Changes to a nanobody against Listeria welshimeri protein lwe1048

The starting design was a 115-residue nanobody that sat with all three CDR loops against helices of its target, the UPF0358 protein lwe1048 from Listeria welshimeri serovar 6b. All structures and binding outcomes here were predicted by computer, not measured.

Target sequence: MANKKKDHREEAVELLKQDAKRILQLIKVQMDNLTLPQCPAYEEVLDTQMYGLSREINFATRLGLIEPEEGKNLISALEKELSTLHELSMSKK

Starting design: QLQLVESGGGLVQAGGSMRLSCAASRNTELLTVGWHRQAPGKQRELVAKIVLDDTKYADSVKGRFTISRDNTKNTVYLQMNSLKVEDTAVYYCAAGLITGEFEYWGQGTQVTVSS

Here is the predicted structure of the unmutated complex.
């Protein structure tokens, strides 16, 4: 394989995107269901998923498969969505 | 740190097609990327964006415009078909950390649709 480093990066980026999409979907489901009773543990699930993603990003960064700024950008995007969810849930109450 | 440069704008007849390109100075795979436009006297509006490979479009361009990204070339495209005079605007490439907010902007490229 002529592009082994590039292939590993492509795999890492795809896995990170998949995990980020899962977190984003969980956030959007909560946003769409603010008027329904929600289990308080939903925040704990989101926090656990965010922590897991941050560890995956750290690992990929240490291997040189992504740039540190790329990882920070991805986490910041998801944290902004979480902040929007918090704002919406507060206005519901 | 991230530079975005648009190209491909110009003059086109109504009903025609045009493709805009946005060259990025580094990889944007983990960013939100998109296109905005601003017509004279109007507020800048989102046209299309890609968030983690999910695409979204303004209602006014759905079915006519297609956003895409070629990550091997660090390039974002906007294919514009069935162009209307109302599509006349300066088109901006943008990238950002958060869905709905963009931190990096190109200089813009003029698209003029004549009847």
């Amino acid at each position: 394989m002529a592009n082994k480093k590039k292939d590993h990066r492509e795999e890492a980026v795809e896995l990170l995107k998949q995990d980020a999409k899962r977190i984003l979907q969980l956030i959007k489901v909560q946003m769409d269901n603010l008027t329904l009773p929600q289990c308080p543990a939903y925040e704990e699930v989101l926090d656990t998923q965010m922590y897991g993603l941050s560890r995956e990003i750290n690992f990929a960064t240490r291997l040189g498969l992504i740039e540190p700024e790329e990882g920070k950008n991805l986490i910041s995007a998801l944290e902004k969505e979480l902040s929007t969810l918090h704002e919406l849930s507060m206005s519901k109450k | 740190q991230l530079q975005l440069v648009e190209s491909g704008g110009g003059l086109v007849q109504a009903g025609g097609s045009m493709r805009l390109s946005c060259a990025a100075s580094r990889n944007t795979e983990l960013l939100t990327v998109g296109w905005h436009r601003q017509a004279p006297g109007k507020q800048r509006e989102l046209v299309a964006k890609i968030v983690l490979d999910d695409t979204k479009y303004a209602d006014s361009v759905k079915g006519r415009f297609t956003i895409s990204r070629d990550n091997t070339k660090n390039t974002v495209y906007l294919q514009m078909n069935s162009l209307k005079v109302e599509d006349t605007a300066v088109y901006y490439c943008a990238a950002g950390l958060i869905t709905g907010e963009f931190e990096y902007w190109g200089q813009g490229t003029q698209v003029t649709v004549s009847s």

Numbering ran sequentially along each chain, without an antibody scheme, and residues are the binder's unless marked as the target's. In CDR1, Asn27 and Glu29 engaged target Arg9, Leu30 lay against target Lys17 and Glu70, and Leu31 met target Asn73. In CDR2, Leu52 covered target Ala20 and Lys21, while Asp53 paired with target Lys17. CDR3 reached target Asn73, Ala77, Lys80 and Glu81.

1. With lysine in place of Leu31 and tryptophan in place of Leu52, predicted binding strength shrank. The leucines had rested on target Asn73 and on target Ala20 and Lys21, respectively. The variant could not be placed reliably; either added charge or added bulk may have interfered.

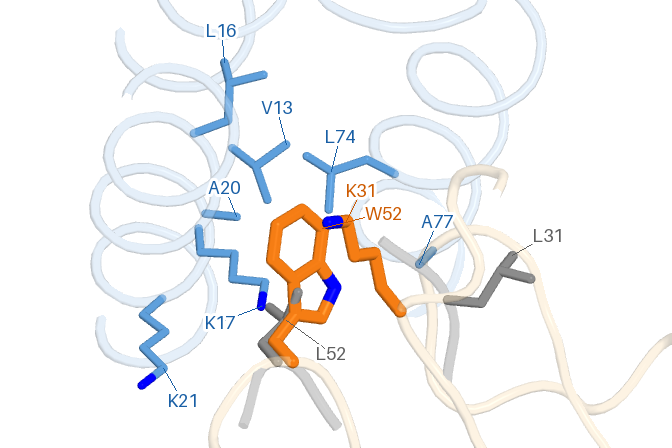
Lysine and tryptophan (orange) in place of Leu31 and Leu52 (gray), overlaid on the earlier pose near target Lys17, Ala20 and Lys21 (blue). In every panel, a dashed line is a polar contact in that particular model; the discussion ignores those that don't recur across predictions.

2. Histidine in place of Glu29, with phenylalanine in place of Leu30, weakened the predicted interaction. The first change removed the acid that had paired with target Arg9, and the second enlarged a side chain lying on target Lys17. No dependable pose showed which mattered.

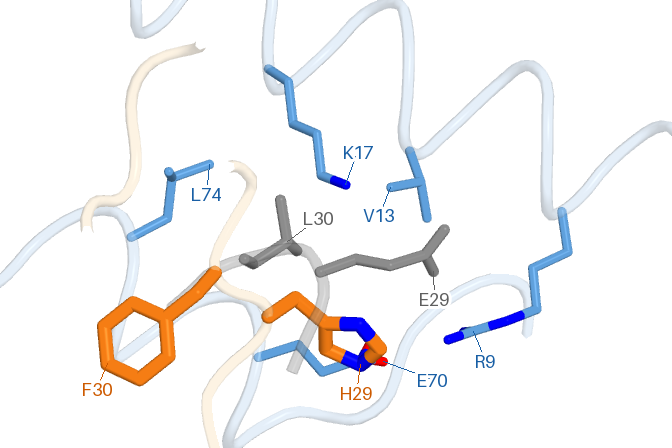
Histidine and phenylalanine in place of Glu29 and Leu30, near target Arg9, Val13 and Lys17.

3. Valine in place of Thr28 and glycine in place of Leu97: predicted binding went far up, and this became the running best. Position 28 had no steady target contact either way, and Gly97 only grazed target Asn73, where leucine had packed. The pose shifted, bringing Glu29 onto target Lys17 and Leu52 onto target Leu24, while Ile98 left target Ala77. Asp53 gained a salt bridge to target Lys21 and escaped the like charge of target Glu14. Trimming CDR3 may have let the binder settle, though neither change was tested alone.

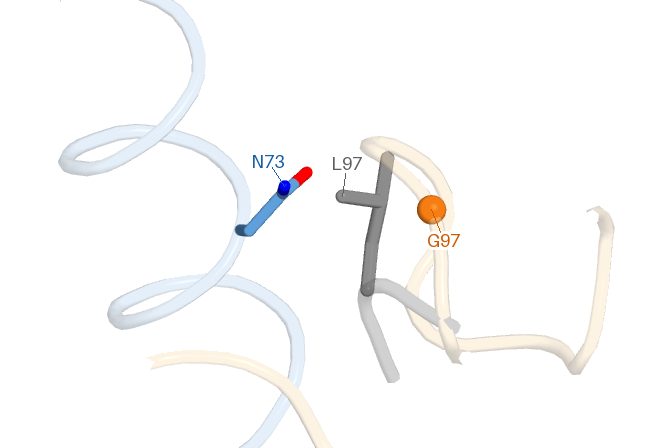
Glycine in place of Leu97 beside target Asn73, with the old binder overlaid on the new pose.

4. Asparagine in place of both Leu30 and Thr32 was a large predicted regression from the running best. Leu30 had been lying against target Val13 and Lys17, whereas Thr32 only brushed target Ala77. The new pose was uncertain, but lost nonpolar packing was a plausible cost.

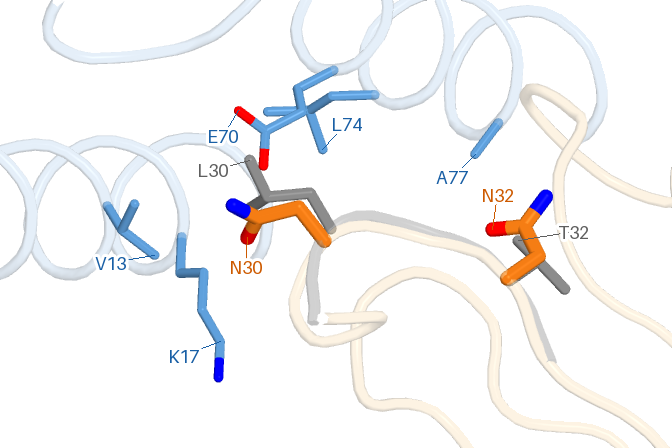
Asparagines in place of Leu30 and Thr32, overlaid on the earlier pose near target Val13, Lys17 and Ala77.

5. Valine in place of Leu30, with isoleucine in place of Gly100, gave a large predicted affinity loss and no trustworthy pose. Valine may have fallen short of target Val13 and Lys17, or isoleucine may have crowded CDR3 where glycine had skimmed target Ser76 and Lys80.

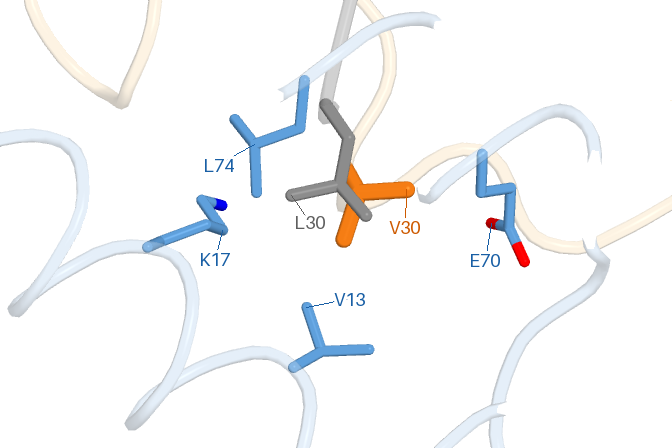
Valine in place of Leu30, near target Val13 and Lys17.

6. With asparagine in place of Arg26 and tyrosine in place of Glu29, the binder was predicted to hold far more loosely. These CDR1 residues had formed salt bridges with target Glu69 and Lys17, respectively. Neutral replacements could keep neither, perhaps explaining why no clear pose emerged.

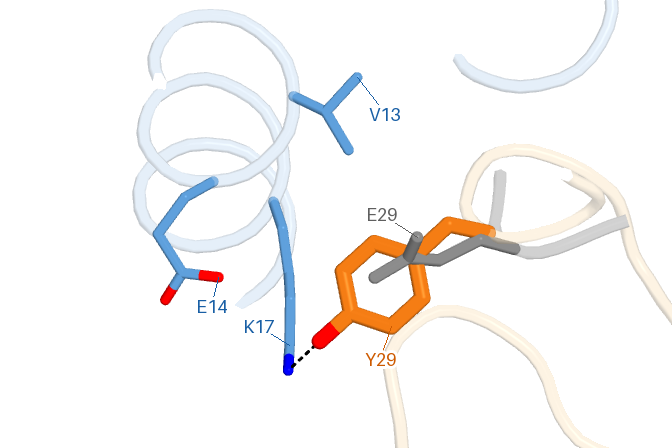
Tyrosine in place of Glu29, near target Val13, Glu14 and Lys17.

7. For the variant with arginine in place of Gly97 and histidine in place of Ile98, computed binding strength fell sharply. Ile98 had leaned on target Lys72 and made a backbone hydrogen bond to target Ser76. The variant's placement was unresolved, but a long arginine might have obstructed that close approach.

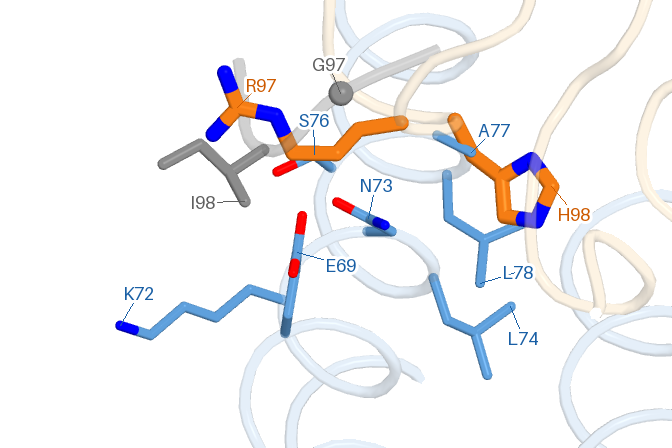
Arginine and histidine in place of Gly97 and Ile98, overlaid on the earlier pose near target Lys72, Asn73 and Ser76.

8. The finding for alanine in place of Leu30 was that it greatly weakened the modelled interaction. This change alone left the binder without a convincing pose. Alanine is nonpolar but short, so leucine's reach to target Val13 and Lys17 probably mattered.

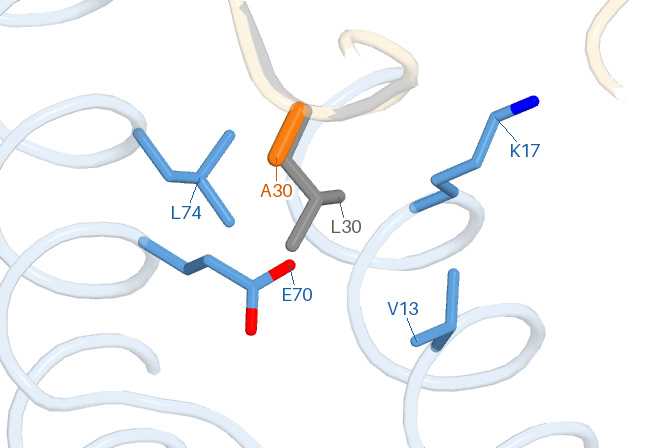
Alanine in place of Leu30, overlaid on the earlier pose near target Val13 and Lys17.

9. Threonine in place of Val51 and glutamine in place of Leu52: predicted binding went far down against the running best. Together these CDR2 residues had covered target Ala20, Lys21, Leu24 and Leu74. Polar groups probably suited this largely hydrophobic patch poorly, although no reliable pose confirmed it.

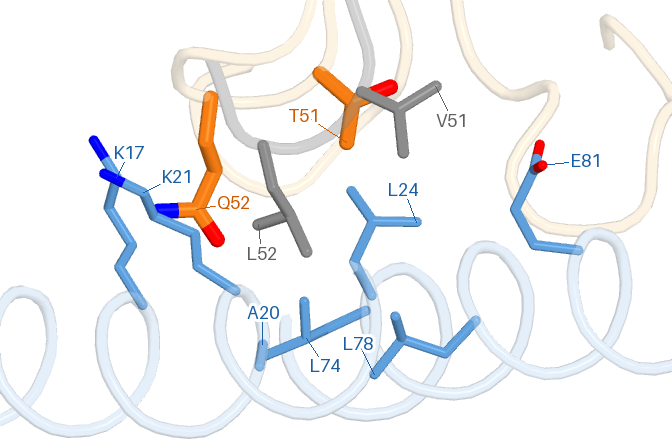
Threonine and glutamine in place of Val51 and Leu52, overlaid on the earlier pose near target Ala20, Leu24 and Leu74.

10. The round with histidine in place of Arg26 and alanine in place of Asp53 was a steep predicted regression. Arg26 had paired with target Glu69, and Asp53 with target Lys17 and Lys21. Removing complementary charges from two loops may have been what left the pose undetermined.

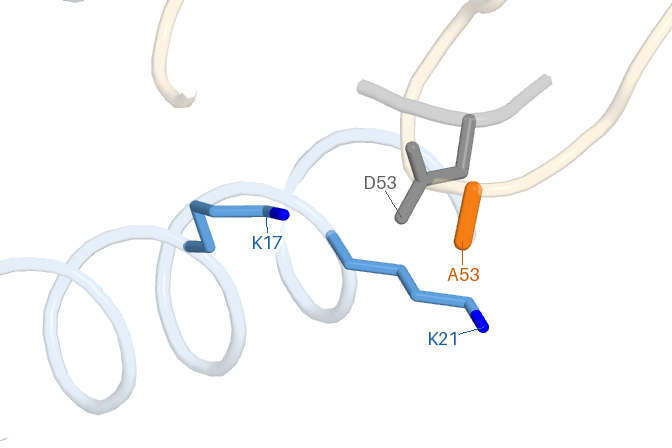
Alanine in place of Asp53, near target Lys17 and Lys21.

11. Lysine in place of Arg26, with glycine in place of Leu30, led to a large loss in expected affinity and no settled pose. Lysine kept a positive charge suited to target Glu69, whereas glycine offered no side chain to target Val13 and Lys17. Round 8 suggested that shortening Leu30 could suffice.

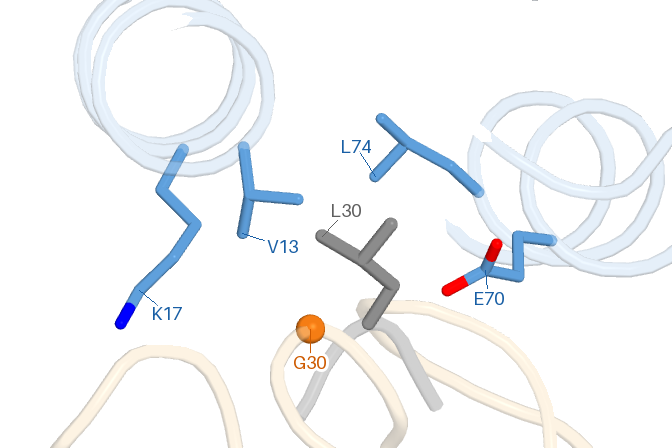
Glycine in place of Leu30, near target Val13 and Lys17.

12. With lysine in place of Val51 and serine in place of Asp53, modelled binding was much looser. The variant could not be positioned with confidence. It put a charge where valine had met target Leu24 and removed the partner of target Lys17 and Lys21, both plausible penalties.

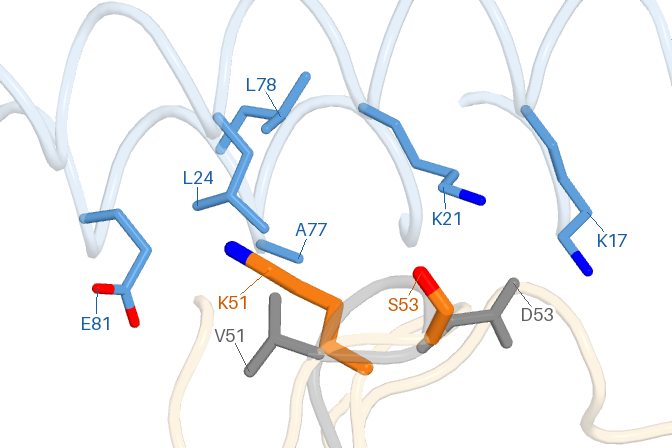
Lysine and serine in place of Val51 and Asp53, overlaid on the earlier pose near target Lys17, Lys21 and Leu24.

13. For phenylalanine in place of Leu30 with glycine in place of Glu101, predicted binding strength declined. The ring kept leucine's contacts and added target Leu16, Glu70 and Leu74, while position 101 still only brushed target Lys80. However, Leu52 left target Leu24 and Ile98 left target Lys72, so local gains may have been outweighed elsewhere.

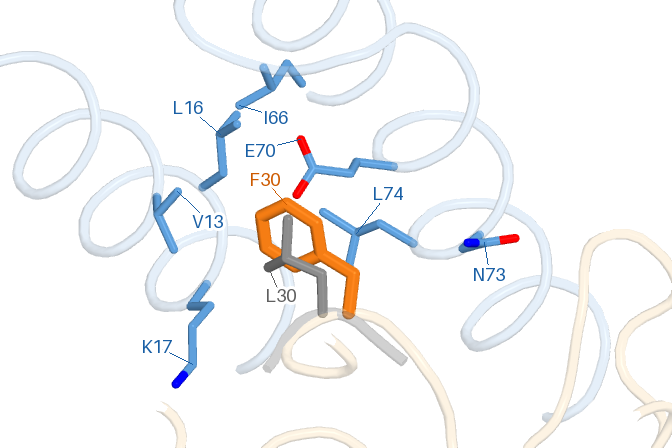
Phenylalanine in place of Leu30, near target Val13, Leu16, Lys17, Glu70 and Leu74.

14. Tryptophan in place of Glu29 greatly weakened the predicted interaction. It lay against target Glu10 and Val13 but gave up the packing and salt bridge with target Lys17. Although Leu30 gained contact with target Leu74, extra packing apparently could not replace the charge pair.

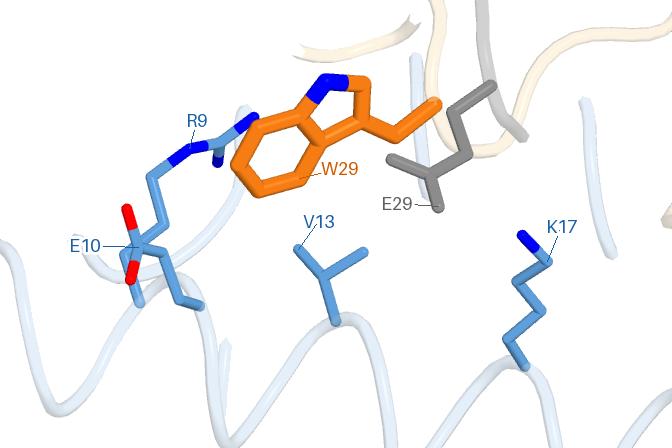
Tryptophan in place of Glu29, near target Glu10, Val13 and Lys17.

15. Histidine in place of Leu30 and serine in place of Leu31: computed binding was far down, with no credible pose. The leucines had covered target Val13, Lys17 and Asn73. A polar ring at position 30 may have fitted poorly, but serine's share could not be separated.

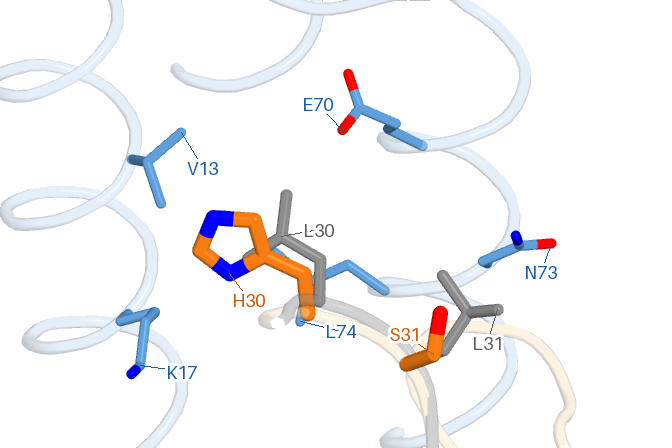
Histidine and serine in place of Leu30 and Leu31, overlaid on the earlier pose near target Val13, Lys17 and Asn73.

16. Isoleucine in place of Tyr104 left predicted binding about level with the running best and was not kept. CDR3 lost its hydrogen bond to target Glu69, while Lys56 gained a salt bridge to target Glu81. Either the hydrogen bond was dispensable or the new pair may have offset it.

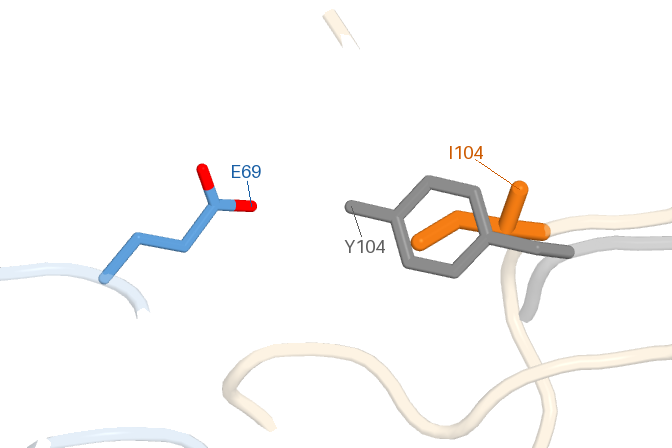
Isoleucine in place of Tyr104, near target Glu69.

17. Proline in place of Leu52, with aspartate in place of Glu101, gave a large predicted affinity loss. Leu52 had nestled among target Ala20, Lys21, Leu24 and Leu74, whereas Glu101 scarcely met target Lys80. Proline may have removed packing or bent CDR2, but the pose was too uncertain to tell.

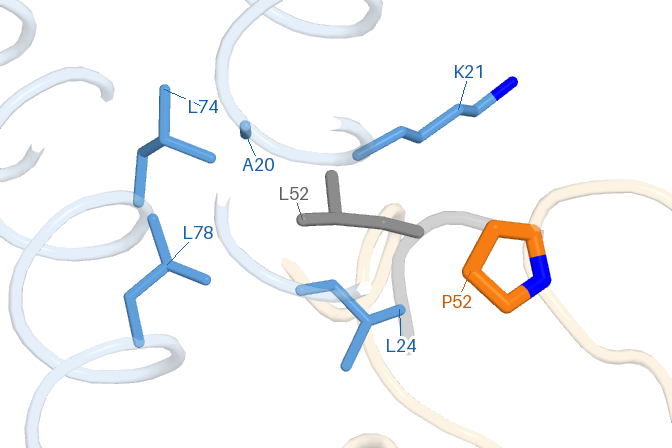
Proline in place of Leu52, near target Ala20, Lys21, Leu24 and Leu74.

18. With methionine in place of Val33 and aspartate in place of Lys56, the binder was predicted to hold more tightly and became the running best. Neither old residue had steadily contacted the target, nor did Met33. Asp56 formed a salt bridge with target Lys28, despite lying near the like charge of target Glu81. Asp54 gained target Leu24 as Leu52 lost it, and Asp53 lost its bridge to target Lys17. The new charge pair plausibly helped, though an indirect effect of methionine remained possible.

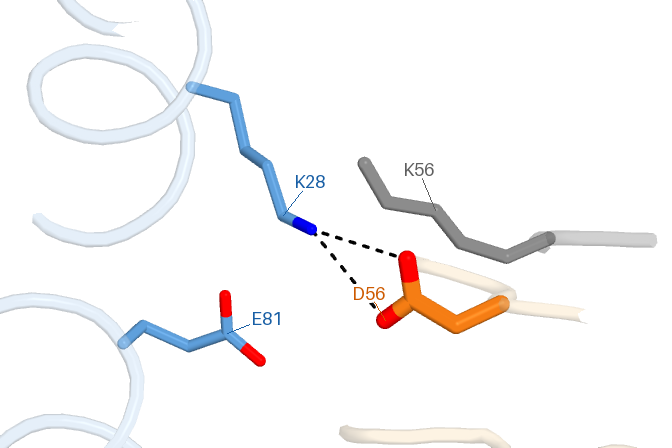
Aspartate in place of Lys56, near target Lys28 and Glu81.

19. For asparagine in place of Leu31, predicted binding strength grew, and the change was kept. Asn31 rested on target Asn73 as leucine had, and neighbouring Leu30 gained contact with target Leu74. A small amide may have suited this polar spot and let CDR1 seat better.

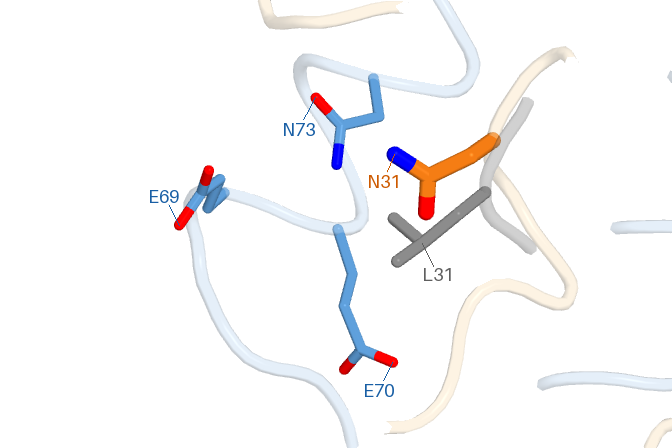
Asparagine in place of Leu31, near target Glu69, Glu70 and Asn73.

The best design overall came from round 19 and carried Val28, Asn31, Met33, Asp56 and Gly97. It was predicted to bind far better than the start, with a confidently modelled interface.

Final design: QLQLVESGGGLVQAGGSMRLSCAASRNVELNTMGWHRQAPGKQRELVAKIVLDDTDYADSVKGRFTISRDNTKNTVYLQMNSLKVEDTAVYYCAAGGITGEFEYWGQGTQVTVSS

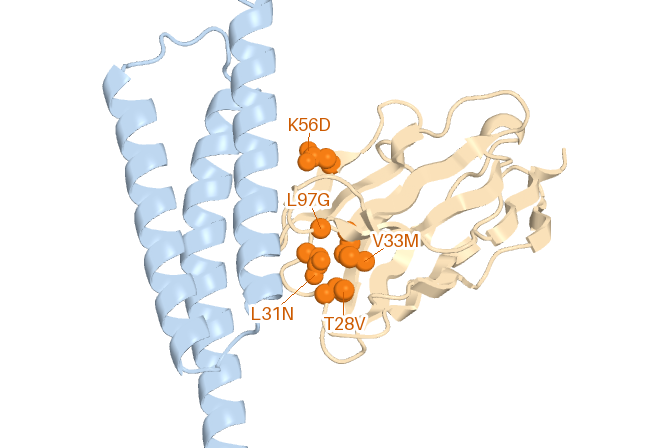
The final complex, with the target pale blue, the binder pale orange and side chains that differ from the start as orange spheres.

Against this target, the predictions favored a hydrophobic centre of medium-sized aliphatic side chains: Leu30 against target Lys17, Glu70 and Leu74, Val51 against target Leu24, and Leu52 among target Lys17, Ala20, Lys21 and Leu74. Around it they favored complementary charges. Glu29 paired with target Lys17, Asp53 with target Lys21, Asp54 and Asp56 with target Lys28, and Glu101 with target Lys80, while Arg26 and Lys49 met target Glu69 and Glu81. Beside target Asn73, the preferred design had asparagine at 31 and glycine at 97, with Ile98 making backbone hydrogen bonds to that helix.

Single changes gave the clearest support to Glu29, Leu30 and Asn31; the other preferences rested on paired changes or contacts alone. The predictions argued against shrinking Leu30, making the hydrophobic centre polar, crowding CDR3 near position 97, or trading a salt bridge for aromatic bulk.